# Side-Chain Substitutions in a Minibinder Against a Diatom Ubiquitin Family Protein

The target is a ubiquitin family protein from Nitzschia inconspicua, or possibly one domain of it.

Target sequence: MVAPRKSSSRITGRNVALVKQIQRKKHQEELQRLASVKRKRKPMEVFVQILSGRCIALSVSPDDTIEEVSKKIKMKEGINPDQQMLLFNGLRLHEDAMVHDYNIYENSKLFLTIRGLGG

Starting minibinder sequence: MSLDELNIIFLKIMKRESEREERRIRREVKDPKEQKRKLRKAWEELDKKHNKAFQKIKKLIEQ

The two are predicted to dock like this:
Amino acid sequence: MVAPRKSSSRITGRNVALVKQIQRKKHQEELQRLASVKRKRKPMEVFVQILSGRCIALSVSPDDTIEEVSKKIKMKEGINPDQQMLLFNGLRLHEDAMVHDYNIYENSKLFLTIRGLGG
Amino acid sequence: MSLDELNIIFLKIMKRESEREERRIRREVKDPKEQKRKLRKAWEELDKKHNKAFQKIKKLIEQ
């Protein structure tokens, strides 16, 4: 006489529910970790006057570094960041500083020249 | 003179003077760590000098 095998189907269903609960908990933990990452302030529009005479518009956050601004300029104009020299209000902008460190505001005009190729 | 023209003039001056100092320091200082330190210090000194002059002229333009 062979006894029926009944417990495996209930164990399988319970295992699926447990896996879904673990997955939801892991997802919730990831969302909470992402929420703790510092958020940048909303972007503002600034202008970059290139010495060649062209003026471009750029969307930058006060919390961008100048390195990030230089990368945005590269994306629009193809100028490598290490060849960019930026000026605002008599101050040269240094790559490790942030936009807000120079009191750059909405519609500010930055001035750009291209340094010689790193030959 | 406009403020745009002033910014352009100072950008040209700052570029020329920083490149001159950079060449001098790279020629005179061979230790890579000391070279980097002196380059940073030279740029800070030039920035301070040029900003002071810029603000003075900007104030005269804005009178």

Nothing here is measured in a laboratory: the structures are computed, and each effect is judged from a model's prediction of the interface.

## Helix 1 and the target's strands

According to the structural model, N7R greatly decreases binding to the target. In the starting design, which is the first parent sequence, N7 of the binder's helix 1 lies against the target's strand residues L87 and F111. With arginine there, the model finds no reliable placement for the binder. The site may suit a compact, neutral amide far better than a long, charged side chain.

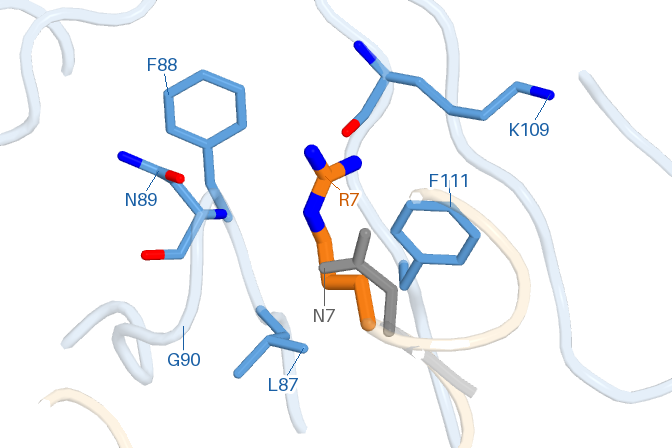
N7R near the target's L87 and F111, with the variant laid onto the parent's pose, the old side chain gray, the new one orange and target residues blue. In every panel, a dashed line is a polar contact in that particular model; the text goes by what most predictions agree on, which may be fewer bonds.

The predicted effect of L11Y on binding, judged against the parent sequence, is a large reduction. The binder's L11 sits in the middle of the strand surface, touching the target's M85, L87, F111, L112 and T113 as well as the loop residue L51. The tyrosine variant has no trustworthy bound structure. Leucine probably matches this largely nonpolar site in both shape and chemistry, whereas tyrosine brings a longer, rigid ring and a hydroxyl group.

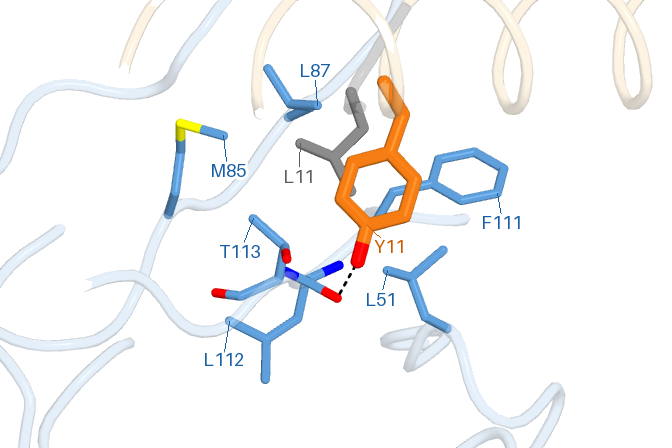
L11Y among the target's L51, M85, L87, F111, L112 and T113.

The I8Y variant is predicted to be strongly destabilizing for binding. One helical turn before L11, the binder's I8 rests on the target's L51 and F111, and replacing it leaves the docking uncertain. A branched aliphatic side chain appears to fit these hydrophobic neighbours in a way that a broad aromatic ring cannot.

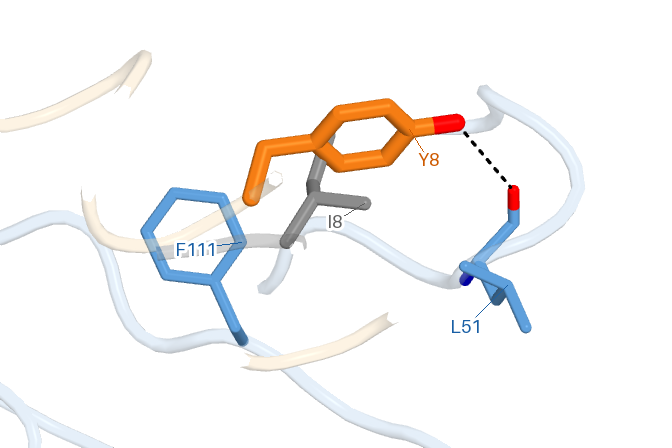
I8Y beside the target's L51 and F111.

## The target's loops and the edge of its sheet

With E22F, the modelled binder engages the target much less readily. Farther along helix 1, E22 forms a salt bridge with R115 in a target loop. Phenylalanine cannot form that bridge, and the variant does not settle into a dependable pose. Although aromatic rings can stack against arginine, the result suggests that stacking does not replace the charge pair here.

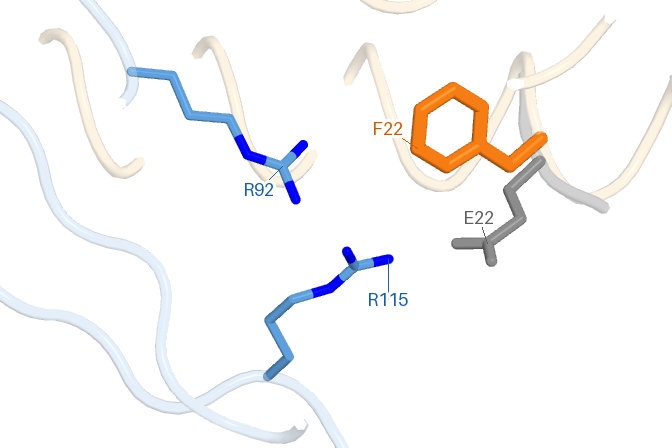
E22F near the target's R92 and R115, with the variant laid onto the parent's pose.

Against the target, the F54L form is predicted to perform far worse than the parent sequence. F54, on the binder's helix 2, covers the target's loop residues N89 and G90, whereas the leucine variant cannot be placed with any certainty. Because glycine leaves its stretch of backbone exposed, a flat ring may cover this loop more fully than the smaller, branched leucine does.

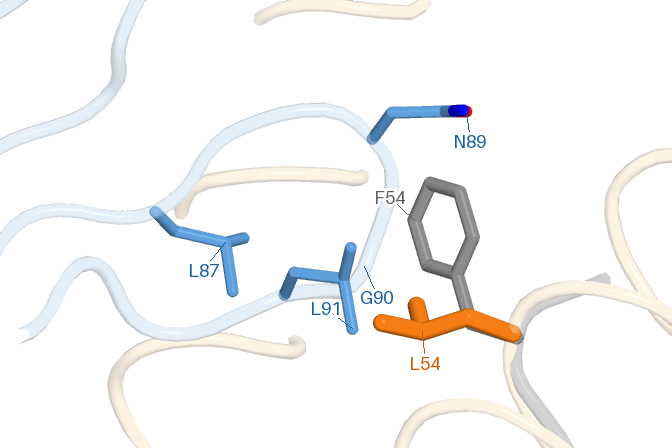
F54L near the target's N89, G90 and L91, with the variant laid onto the parent's pose.

The model indicates that E22W sharply decreases binding. Like phenylalanine, tryptophan removes the binder's salt bridge to the target's R115, and no credible complex emerges. Its larger ring and hydrogen-bond donor seem to offer no compensation for the missing carboxylate.

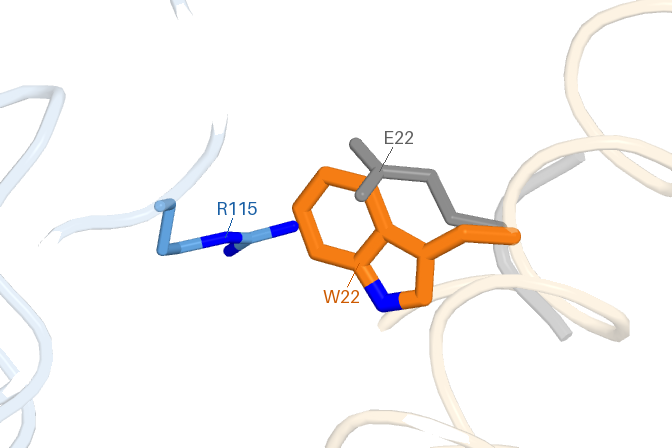
E22W beside the target's R115, with the variant laid onto the parent's pose.

Relative to the parent sequence, the computed effect of N7F is a large reduction in binding. The target's L87 and F111, which the binder's N7 touches, might seem natural partners for phenylalanine, yet the variant's position on the target is unresolved. Since charged arginine and nonpolar phenylalanine both fare badly, the site may depend on the particular shape and polarity of asparagine.

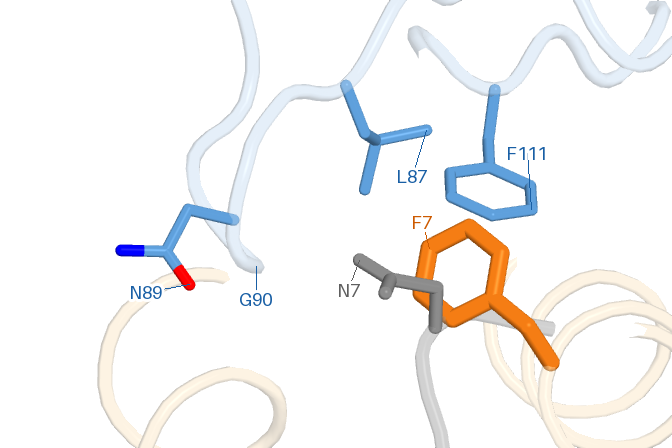
N7F with the target's L87, N89, G90 and F111.

## Helix 2 and target residues 89 to 94

The D47G variant is predicted to be destabilizing for binding. In the parent sequence, the binder's D47 lies against the target's R92 and forms a hydrogen bond with H94. Glycine supports neither contact, and the binder adopts a different pose in which G47 only grazes the target's Q49, L51 and G53. The aspartate may therefore help to hold helix 2 in register, although glycine's tendency to weaken helices could also contribute.

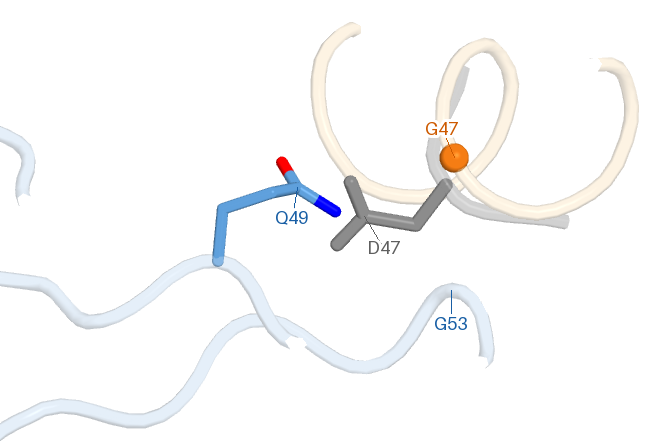
D47G near the target's Q49 and G53, with the parent binder laid onto the new pose.

Carrying N51Y, the binder is expected to bind the target more readily. N51 of helix 2 rests against the target's G90 and L91, and tyrosine keeps those same partners, so no new contact accounts for the gain. A plausible inference is that the ring covers the exposed glycine backbone and neighbouring leucine more extensively than a small amide does. N51Y becomes part of the parent sequence.

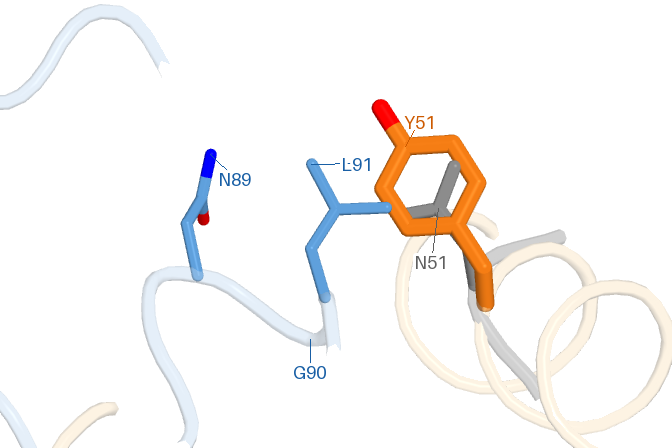
N51Y beside the target's N89, G90 and L91.

In the prediction, the Y51G form performs far worse than this new parent sequence. Without the ring, binder position 51 loses the target's L91 and retains only a faint contact with G90. Taken together, the results for glycine, asparagine and tyrosine suggest that side-chain coverage of this loop matters, though glycine may also loosen the helix. The tyrosine stays.

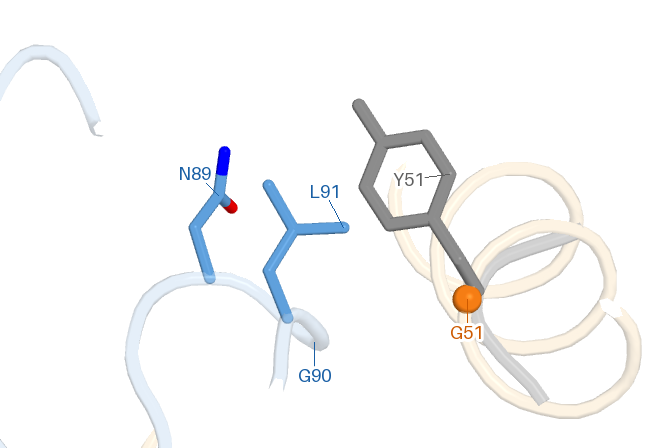
Y51G beside the target's N89, G90 and L91.

## Polar and charged positions on both helices

According to the model, K15W decreases binding to the target. K15 of helix 1 lies against the target's T113, and tryptophan extends this contact to M85 and R115. At the same time, the binder's L11 loses its contact with M85. The bulky ring may gain its partners at the expense of the central leucine's fit, showing that a side chain can touch more of the target while the design as a whole suffers.

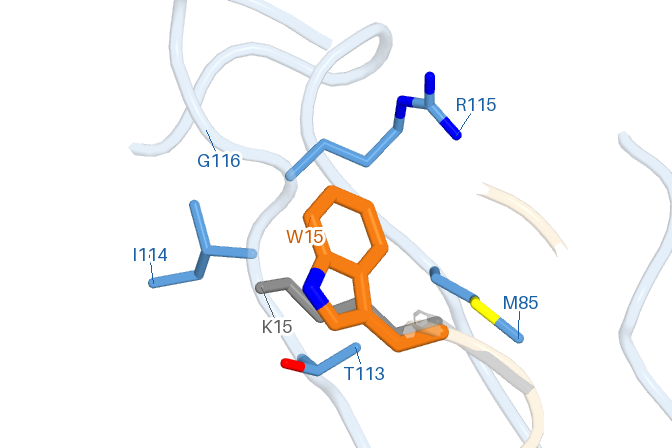
K15W with the target's M85, T113, I114, R115 and G116.

Judged against the parent sequence, the predicted effect of D4E on binding is a reduction. Near the start of helix 1, D4 forms a salt bridge with the target's K109 and lies against both that residue and F111. Glutamate keeps the bridge and the F111 contact, but no longer nestles against K109. This small difference explains the result only in part; the extra methylene group may make the charge pair looser and more flexible.

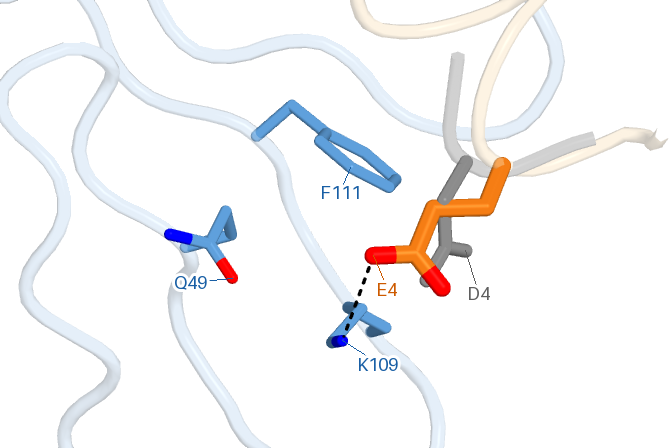
D4E with the target's Q49, K109 and F111.

The D47Y variant is computed to be strongly destabilizing for binding. Tyrosine replaces the helix 2 aspartate that meets the target's R92 and hydrogen-bonds to H94, and the model can no longer dock the binder convincingly. Because both removing and enlarging this side chain are unfavorable, a short, acidic hydrogen-bond acceptor appears well matched to these two target residues.

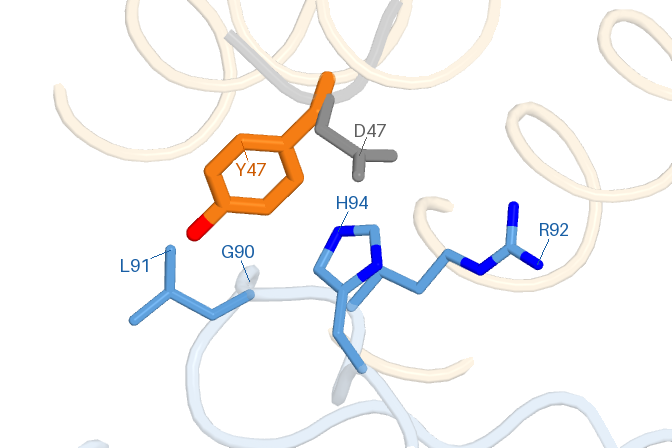
D47Y near the target's G90, L91, R92 and H94, with the variant laid onto the parent's pose.

With R26E, the binder is predicted to bind the target about as before. R26, late in helix 1, only brushes the target's G118, and glutamate makes no persistent target contact. Tolerance of a full charge reversal suggests that this position contributes little to the interface. The parent sequence keeps its arginine.

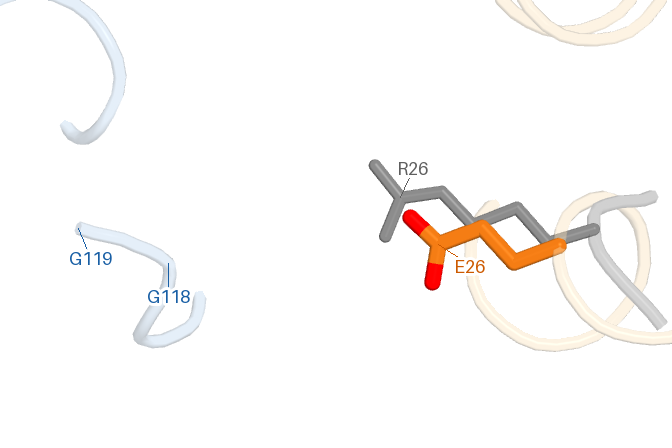
R26E near the target's G118 and G119.

The N7I form is expected to perform far worse against the target than the parent sequence. Isoleucine is much closer to asparagine in size than arginine or phenylalanine is, yet the binder again lacks a well-defined pose, with nothing dependable replacing the N7 contacts to the target's L87 and F111. Length alone is thus an unlikely explanation at this position. All three replacements remove the small amide, whose shape and hydrogen-bonding ability may both be needed.

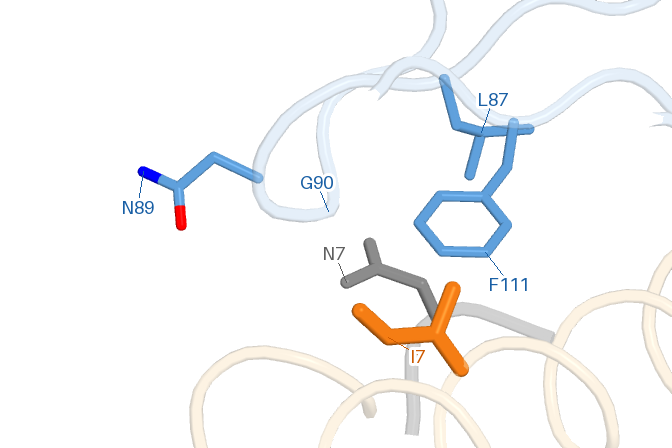
N7I with the target's L87, N89, G90 and F111.

## The middle of helix 1

The structural model predicts that S18D increases binding to the target. The binder's S18 makes only marginal contact with the target's M85, whereas aspartate forms a salt bridge with R92. The binder's K15 also gains a hydrogen bond to the backbone of the target's I114. The improvement probably comes from placing a negative charge within reach of the arginine, perhaps with a small adjustment of the helix that benefits K15. S18D joins N51Y in the parent sequence.

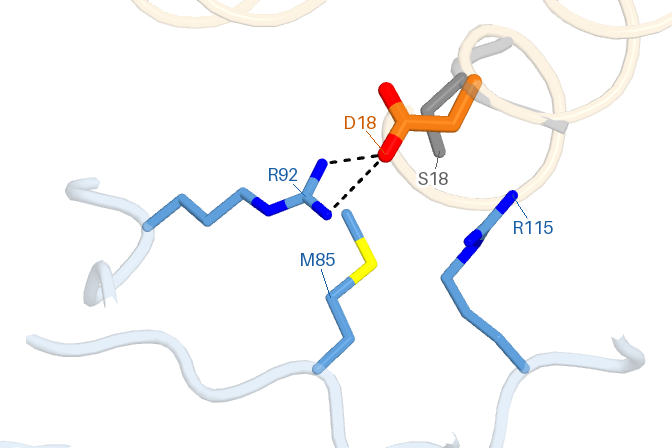
S18D with the target's M85, R92 and R115.

Compared with the updated parent sequence, E22Y produces a large predicted reduction in binding. The binder's salt bridge to the target's R115 is forfeited, and the bound arrangement is again uncertain despite the hydroxyl group of tyrosine. The three aromatic substitutions agree in pointing to a need for the carboxylate, although each also adds bulk, so charge and size cannot be separated.

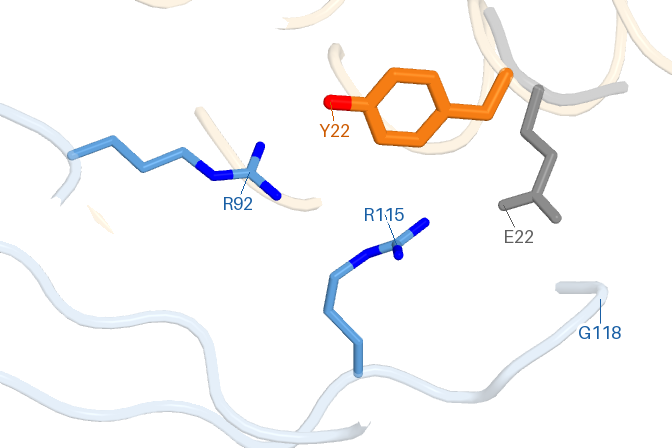
E22Y near the target's R92, R115 and G118, with the variant laid onto the parent's pose.

The L11N variant is predicted to be strongly destabilizing for binding. In the current parent sequence, the binder's L11 touches the target's M85, L87, F111, L112 and T113, of which asparagine retains only L87. The losses spread along the binder: D4 leaves the target's F111, K15 loses its hydrogen bond to I114, and Y51 leaves G90. Alongside L11Y, this suggests that a nonpolar side chain of about leucine's size seats both helices on the target.

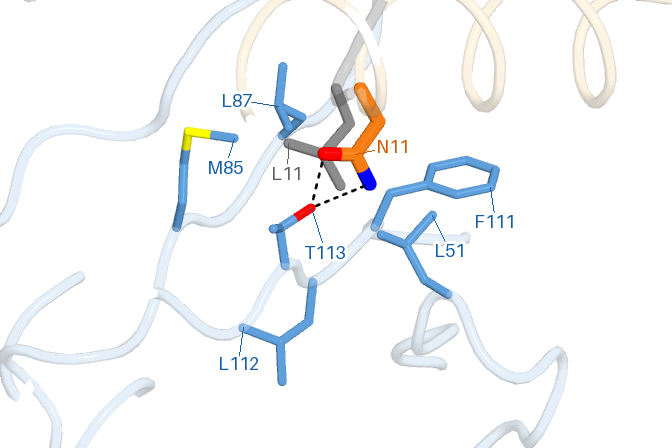
L11N among the target's L51, M85, L87, F111, L112 and T113.

## The resulting complex

The best design carries N51Y and S18D. It is predicted to bind far better than the starting design, and its interface is modelled with confidence.

Final minibinder sequence: MSLDELNIIFLKIMKREDEREERRIRREVKDPKEQKRKLRKAWEELDKKHYKAFQKIKKLIEQ

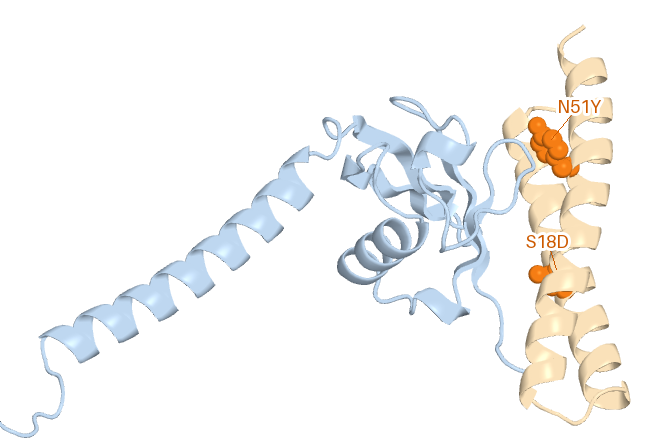
The whole final complex, with the target pale blue, the binder pale orange and the side chains that differ from the starting design shown as orange spheres.

## What the target asks of a binder

The predictions favor a closely fitted aliphatic centre on helix 1, with leucine at binder position 11 over the target's strands and isoleucine at position 8 against the target's L51 and F111. The binder's M14, which is not varied here, extends this patch over the target's M85 and L87. At its edge, position 7 favors asparagine, which in the final model touches the target's L87 and F111 and hydrogen-bonds to the backbone of G90. Position 15 does better with a slender lysine, reaching the target's T113 and I114, than with tryptophan.

Around this centre, the predictions favor acidic binder residues opposite the target's basic ones: D4 with K109, D18 with R92, E22 with R115, and D47 with R92 and H94. On helix 2, they favor the aromatic rings of Y51 and F54 over the target's loop from N89 to L91. Binder position 26, at the margin, appears to accept either charge.

The changes to avoid, on these predictions, are aromatic rings at binder positions 7, 8, 11, 15, 22 and 47, a polar residue at 11, arginine or isoleucine at 7, and a longer acid at 4. Glycine at 47 or 51 and leucine at 54 are also disfavored. Among the substitutions examined, added bulk helps only over the target's glycine-containing loop at G90 and L91, and added charge only where it pairs with the target's R92.